The target is a DUF1330 domain-containing protein from Vibrio.

Target sequence: MTTTYLYIQFKIEDKDAFREYAQRVPETMKIYGGKMIAFNKSPIALHGELSSEACVLQEWPSVNAAKQWQDSPEYAPLKKLRDEKAMSKVKIIPIPAMQ

Starting nanobody binder, numbered sequentially along the chain: QVQLVESGGGPVEAGGSLRLSCAASGRDAGWYTLAWFRQAPGKEREFLSVLFVSSGSTSIADSVKGRFTMSRDPAKITVYLQMNGLKPEDTAVYYCAALDPYVDEDDDLLELAKDWGQGTQVTVSS

This is the structural model for those sequences.
């Protein structure tokens, strides 16, 4: 198994829904070994063009653990809140850790 | 889930100084924005200072600006409140709170705080 980072980009659509999501999501991730490690709500590019979309970095023991969490019953209500209200343009990019 | 433990309170003479500590623990402790509040007897809880995780910047309430400063230990998830020039009206229970990482200086931080430490008593004698 290889430690895998999820680099996630998204647009925040509803501040209150996002706050509810952000408060509740770490407990669902913990069940599957996941951890929030970085967040930037308005990144500024050091080089190149970047949208003003928010980004998060998560750490997982494997890509399979992240997939299990994504499809889990514990995350399902938050996934619905994410997609229906809190966020749009969600992109999730797995990046395996180098040995 | 974040666990917050305040320490460093106690009795102090007017004009004195104290440094409070708030140790945050848990796997996701770095996810949360940390803030200091206080509550004097019979009063509402009052915002004092915040260190925003999304930017690393700090904000200090006008009522204590110039006397109180907030800092963090770069090696661990511990924030400090340095309190100088203490006055009897600073007597209160001092609380550390955790807020979601999206909060900023335009938000009502007291309304949004959900996780609190048990508090540490500061008593300033005249």
């Amino acid at each position: 198994m290889t430690t895998t980072y999820l680099y996630i980009q998204f647009k925040i659509e509803d501040k209150d829904a996002f706050r509810e999501y952000a408060q509740r999501v770490p407990e669902t991730m913990k069940i599957y070994g996941g951890k929030m490690i970085a967040f930037n709500k308005s990144p500024i590019a050091l080089h190149g063009e970047l949208s003003s979309e928010a980004c998060v970095l998560q750490e997982w023991p494997s890509v399979n653990a992240a997939k299990q969490w994504q499809d889990s019953p514990e995350y399902a209500p938050l996934k619905k809140l994410r997609d229906e209200k809190a966020m749009s343009k969600v992109k999730i990019i797995p990046i395996p850790a180098m040995q | 889930q974040v666990q917050l433990v305040e320490s460093g309170g106690g009795p102090v003479e007017a004009g004195g100084s104290l440094r409070l500590s708030c140790a945050a623990s848990g796997r996701d402790a770095g996810w949360y924005t940390l803030a200091w509040f206080r509550q004097a007897p019979g009063k509402e809880r009052e915002f004092l200072s915040v260190l925003f995780v999304s930017s690393g910047s700090t904000s200090i309430a006008d009522s204590v600006k110039g006397r109180f400063t907030m800092s963090r230990d770069p090696a661990k998830i511990t924030v400090y409140l340095q309190m100088n020039g203490l006055k009897p009206e600073d007597t209160a229970v001092y609380y550390c709170a955790a807020l979601d990482p999206y909060v900023d200086e335009d938000d009502d931080l007291l309304e949004l705080a959900k996780d609190w430490g048990q508090g540490t008593q500061v008593t300033v004698s005249s």

No binding was measured, and every structure and outcome here is a computed prediction.

## Position 102

Does Y102L give the target a stronger partner than the starting design, our first template? No, it is predicted to be equivalent, so the template stays. In the binder's CDR3, Y102 lies against target residues I12, K15, F18, R19, F39 and K41, and its backbone hydrogen-bonds to K41. Leucine retains only the packing on K15, F18 and K41, which suggests that a smaller hydrophobic group can suffice.

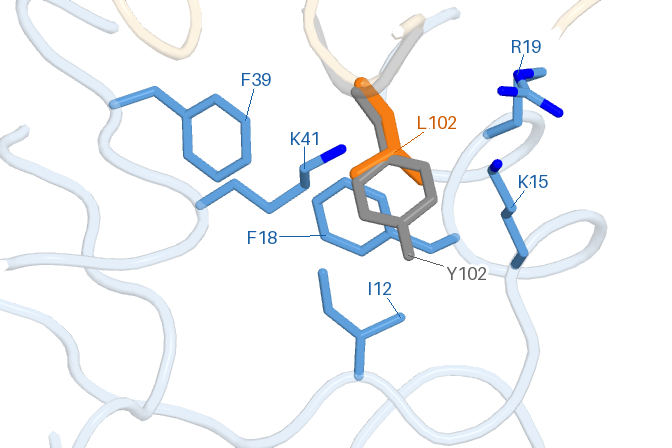
Y102L, with the old side chain in gray, the new one in orange, and target residues I12, K15, F18, R19, F39 and K41 in blue. Here and below, any dashes link polar atoms that lie close in one sampled model; some don't hold up in repeat predictions, and the text doesn't count them.

## Positions 27 and 114

Does the R27G/K114E mutant lose affinity for the target? Yes, predicted affinity falls, and the template is kept. R27 in CDR1 grazes the target's K30 and G33 to K35, while K114 in CDR3 brushes its Q23. The mutant cannot be placed reliably. Glycine may loosen its loop, or the charge reversal may be unwelcome, but their effects cannot be separated.

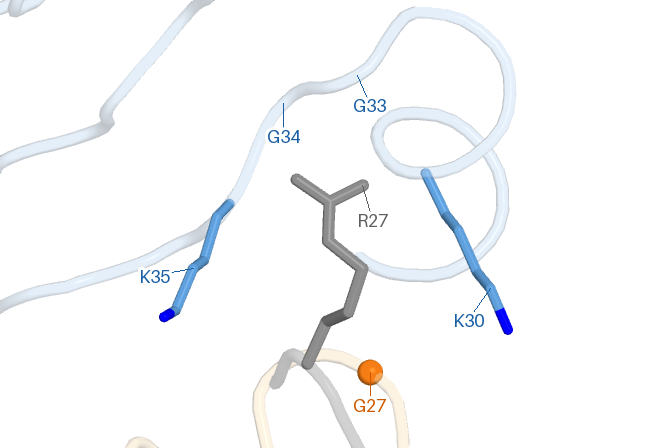
R27G, overlaid on the template's pose, beside target K30, G33, G34 and K35.

## Position 112

If L112D goes into the binder, is the complex more or less stable? Less stable, by prediction, so leucine stays. L112 in CDR3 rests against the target's R19. Aspartate might seem a natural partner for arginine, yet it yields no dependable binding pose. The useful contact is probably a nonpolar one, along the arginine's carbon chain.

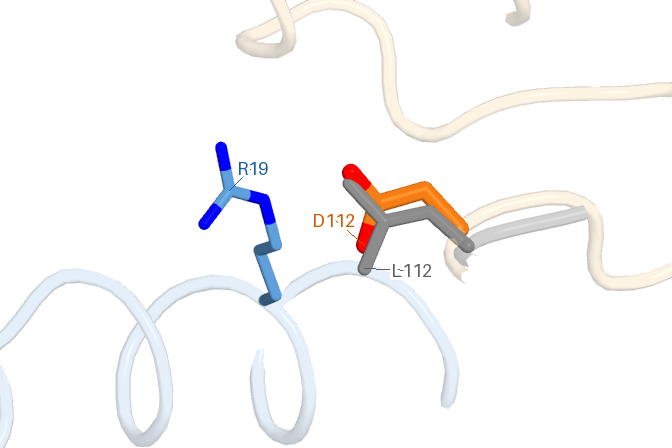
L112D, overlaid on the template's pose, near target R19.

## Position 102 again

Which way does affinity move with Y102R? Downward in the prediction, and tyrosine remains. Its broad contact with the target gives way to an uncertain pose. Leucine is tolerated here, so the trouble may be the positive charge arginine brings among the target's K15, R19 and K41.

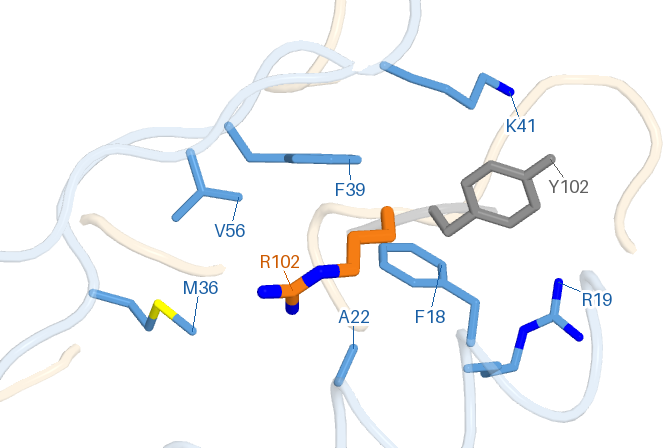
Y102R among target residues including F18, R19, F39 and K41.

## Position 107

Is D107T a stronger partner for the target than the template? No, it is modelled as weaker and is set aside. D107 in CDR3 forms a salt bridge with the target's R19. Threonine has no charge to sustain that pairing, a likely reason why the mutant finds no convincing pose.

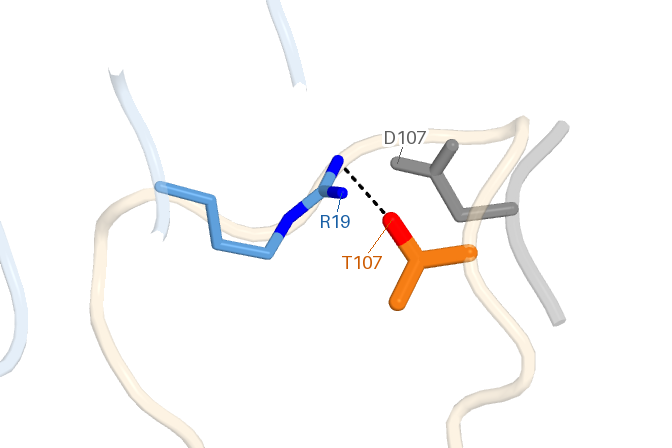
D107T next to target R19.

## Position 32

Does Y32N cost the binder affinity? No, predicted affinity is about the same, and the template is unchanged. Y32 in CDR1 only skims the target's Q23, and asparagine makes no consistent contact. The ring seems to contribute little in this template.

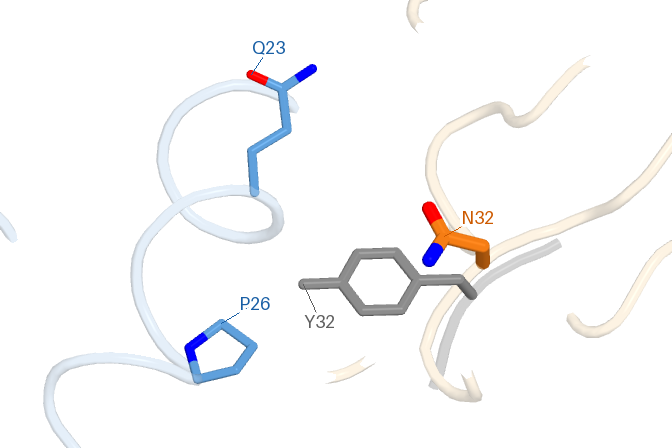
Y32N near target Q23 and P26.

## Position 31

Would W31I make the complex more or less stable? Less stable, the prediction says, so tryptophan is retained. W31 in CDR1 covers the target's M36 and F39 and hydrogen-bonds to the backbone of its A22. With isoleucine, the pose becomes uncertain. Although hydrophobic, it lacks both the broad ring and the side-chain NH, and either could matter.

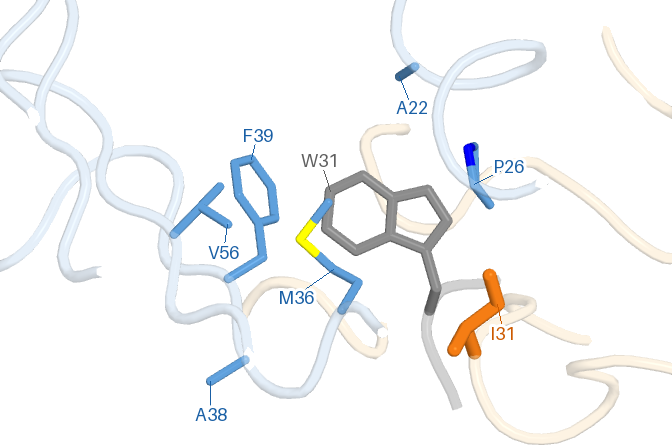
W31I with target residues including A22, M36 and F39.

## Position 107 again

In which direction does D107W move affinity? Downward, as computed, and the template stands. A large ring could in principle stack on the target's R19, but no reliable complex emerges. Bulk appears to be a poor substitute for aspartate's salt bridge.

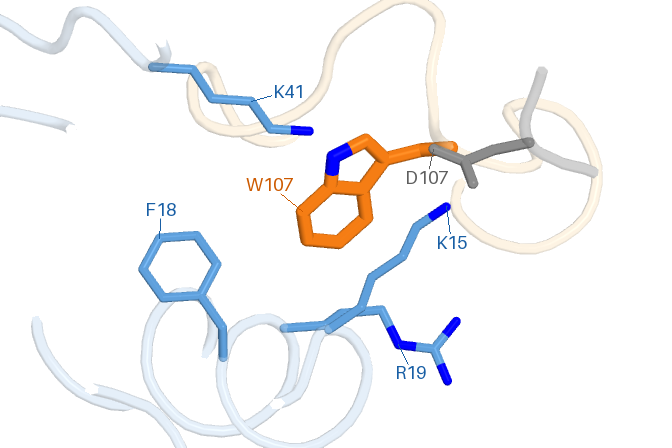
D107W near target K15, F18, R19 and K41.

## Position 54

Does S54L offer the target a stronger partner? No, a weaker one is predicted, so serine stays. S54 in CDR2 sits against F39, on a target strand. Leucine might be expected to suit an aromatic neighbour, but it leaves the binder without a settled pose, perhaps because space is tight.

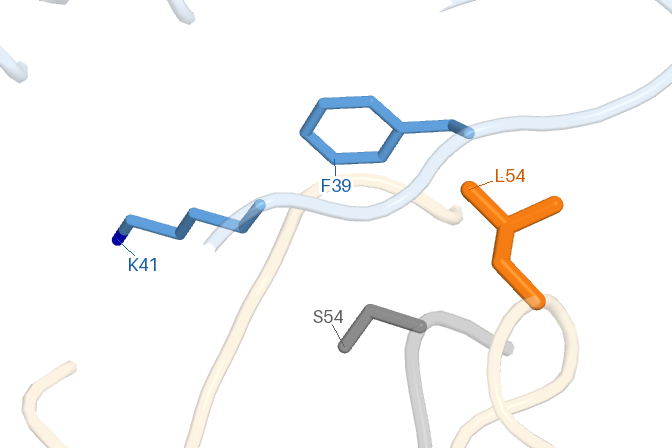
S54L beside target F39 and K41.

## Another replacement at 107

Does the D107Y mutant lose affinity? Yes, it is predicted to, and it is dropped. Tyrosine offers a hydroxyl in place of the carboxylate that pairs with the target's R19, and the pose is again unresolved. Threonine, tryptophan and tyrosine differ widely in shape but are all neutral, which points to charge as the missing feature.

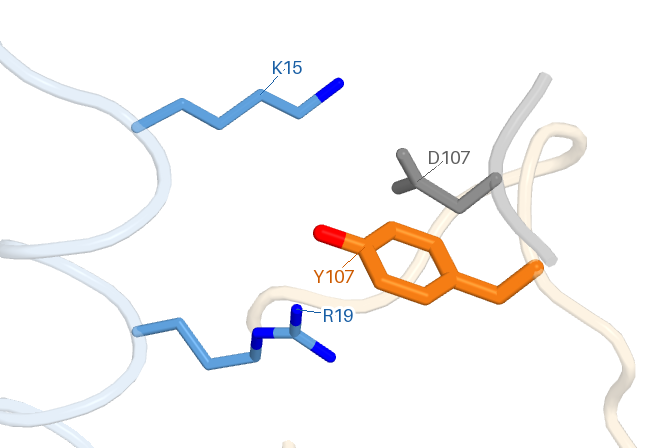
D107Y near target K15 and R19.

## Position 100

With D100P in the binder, is the complex more or less stable? Much more stable in the prediction, and this mutant becomes the template. D100 in CDR3 touches the target's R19 and Q23 and forms a salt bridge with R19. Proline keeps only the packing on R19. Elsewhere, the binder's S54 now meets target K41, and the backbone of its Y102 hydrogen-bonds to R19. Removing the aspartate may let the loop settle better, so a salt bridge is not always worth keeping.

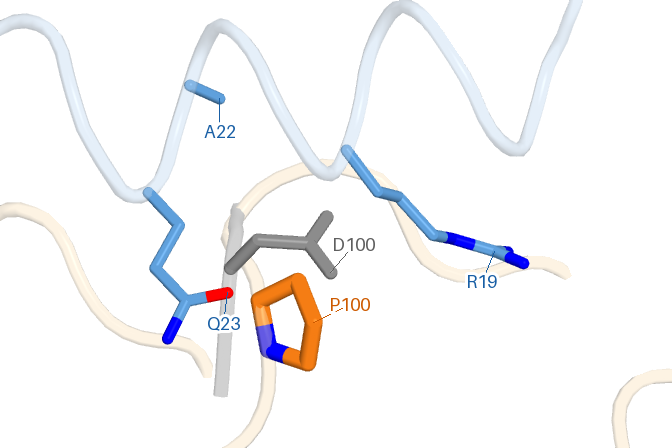
D100P with target R19, A22 and Q23.

## Positions 28 and 106

Where does affinity go with D28E/D106L? Sharply downward, as modelled, so neither replacement is kept. D28 in CDR1 rests on the target's P26, and D106 in CDR3 lightly touches its K15. The mutant has no trustworthy pose. The longer acid may fit poorly, or the charge lost near K15 may matter; this pair cannot tell us which.

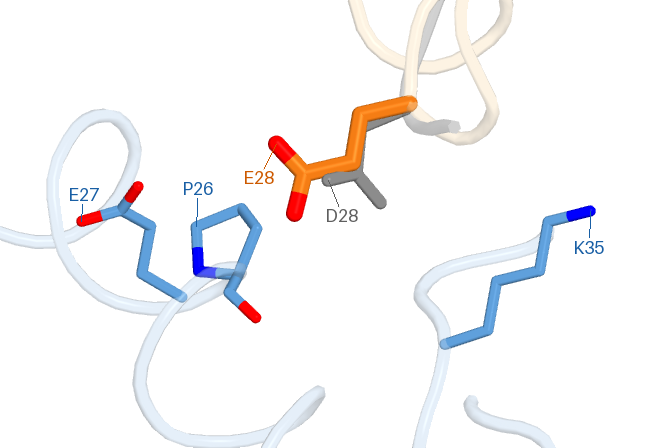
D28E, overlaid on the template's pose, near target P26, E27 and K35.

## Positions 104 and 107

Is D104T/D107W a stronger partner than the template? No, it is predicted to be far weaker and is discarded. In the template's CDR3, D104 forms salt bridges with the target's K15 and K41, and D107 with its K15 and R19. The mutant removes both acids and cannot be positioned with confidence, consistent with this basic patch needing negative partners.

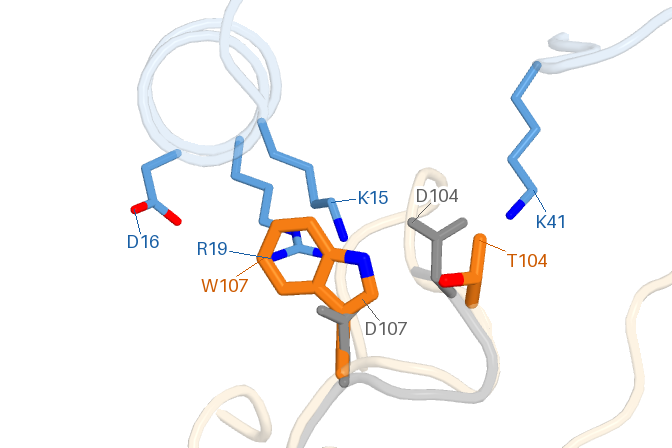
D104T/D107W, overlaid on the template's pose, with target K15, D16, R19 and K41.

## Position 27

Does R27F give up affinity? No, it gains predicted affinity and becomes the template. R27 lies against the target's K30 and hydrogen-bonds to the backbone of G34. Phenylalanine loses that bond but settles on P26, E27 and K30 of the target helix. A neutral ring plausibly suits their carbon-rich surfaces, and it avoids putting a positive charge beside lysine.

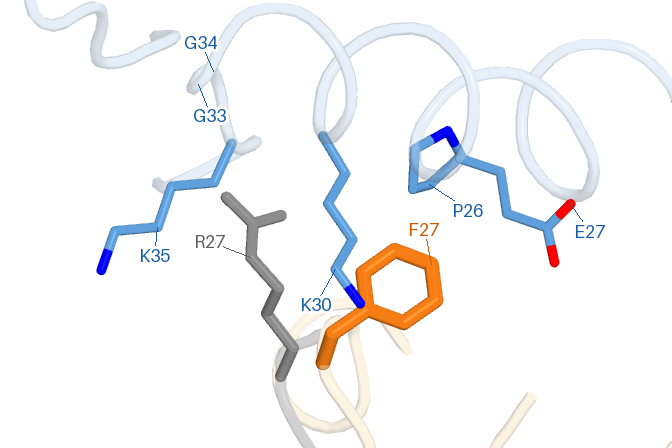
R27F with target P26, E27, K30, G33, G34 and K35.

## Positions 28 and 100

Would D28N/P100Q leave the complex more or less stable? More stable, by prediction, and both replacements enter the template. N28 keeps the aspartate's contact with target P26, adds K35 and M36, and hydrogen-bonds to the M36 backbone, perhaps because an amide can donate where a carboxylate cannot. Q100 extends the proline's contact with target R19 to A22 and Q23.

The binder's W31 also reaches target V56, while its Y32 and S54 hydrogen-bond to the backbones of Q23 and K41, respectively. Neither replacement can take the credit alone.

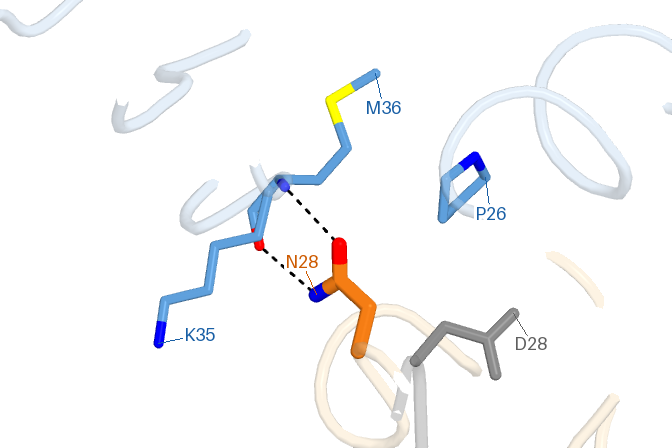
D28N beside target P26, K35 and M36.

## Position 99

Which way does L99T shift affinity? Upward in the prediction, making this mutant the template. Leucine and threonine at this CDR3 position both make only glancing contact with the target's Q23, so the contacts do not explain the gain.

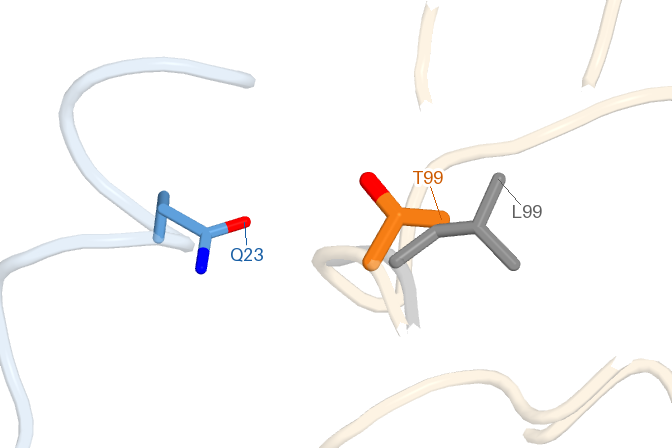
L99T near target Q23.

## Position 27 again

Does F27Y give the target a stronger partner? No, the two are computed to be about equal, and phenylalanine stays. F27 now lies on the target's P26, K30 and K35. Tyrosine keeps K30 and K35 and trades P26 for a hydrogen bond to the G34 backbone. The binder's Y32 picks up P26, while its S54 loses the bond to K41. These shifts seem to balance.

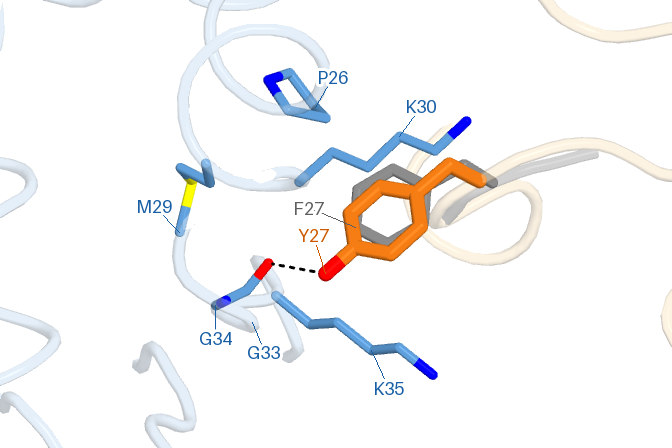
F27Y with target residues including P26, K30, G34 and K35.

## Another replacement at 27

Does the F27R mutant lose affinity? Yes, the predicted loss is large, and the template is retained. Arginine still touches the target's K30 and K35 and hydrogen-bonds to the backbones of G33 and G34, but it leaves P26. The binder's N28 also stops packing against M36, and its S54 loses the bond to K41. Since tyrosine is tolerated despite similar shifts, the likelier cause is exchanging a ring for a positive charge near lysines.

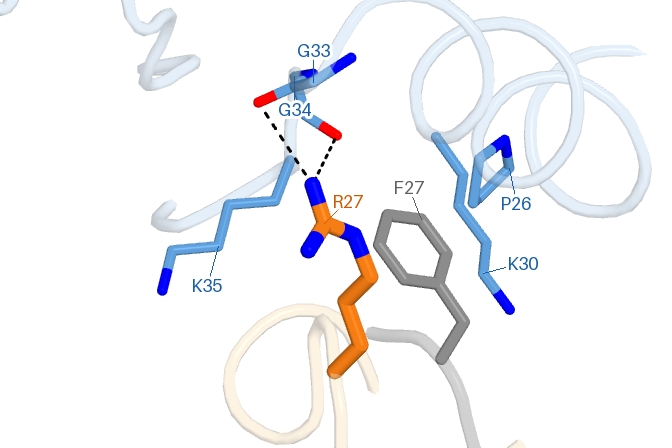
F27R with target P26, K30, G33, G34 and K35.

## Position 104

If D104T goes in alone, is the complex more or less stable? Less stable, as predicted, so aspartate remains. Its salt bridges with the target's K15 and K41 give way to faint contacts with K15, R19 and K41, and the binder's S54 loses its hydrogen bond to K41. The negative charge appears useful here even with D107 intact.

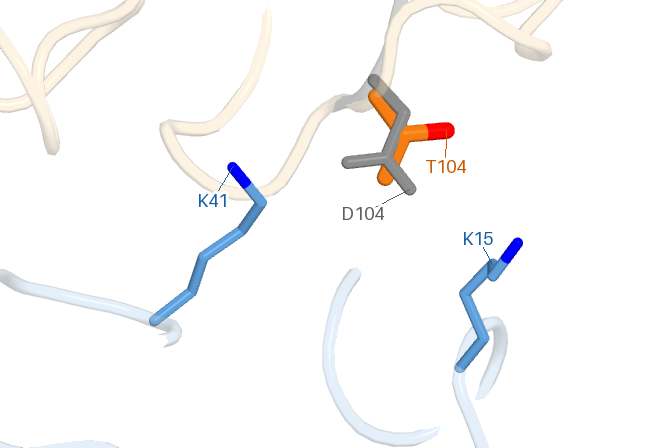
D104T beside target K15 and K41.

## What the target wants

The best design carries R27F/D28N/L99T/D100Q and is predicted to bind far better than the starting nanobody.

Final sequence: QVQLVESGGGPVEAGGSLRLSCAASGFNAGWYTLAWFRQAPGKEREFLSVLFVSSGSTSIADSVKGRFTMSRDPAKITVYLQMNGLKPEDTAVYYCAATQPYVDEDDDLLELAKDWGQGTQVTVSS

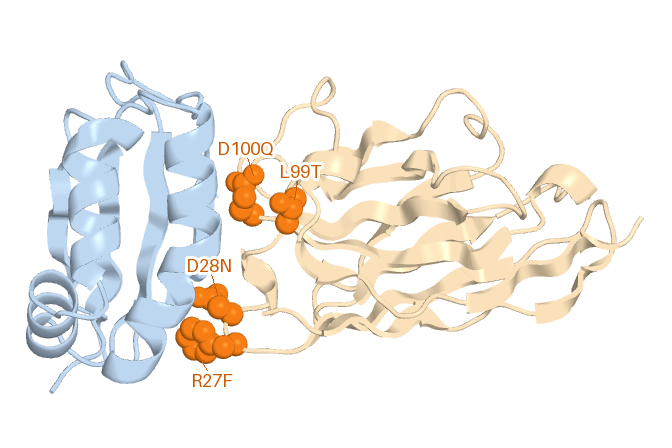
The final complex, with the target in pale blue, the binder in pale orange, and side chains that differ from the start as orange spheres.

Against the target's basic K15, R19 and K41, the predictions favor aspartates at binder positions 104 and 107, a hydrophobic side chain at 102 (tyrosine or leucine), and leucine at 112. Position 100 does better with a neutral residue, despite its closeness to R19.

Around the target's P26, K30, M36 and F39, they favor an aromatic ring at binder position 27, tryptophan at 31 and a small serine at 54. N28 and Q100 are supported as a pair, and T99 helps for reasons the contacts do not reveal.

The predictions argue against arginine at 27 or 102, aspartate at 112, isoleucine at 31, leucine at 54, and removing the charge at 104 or 107.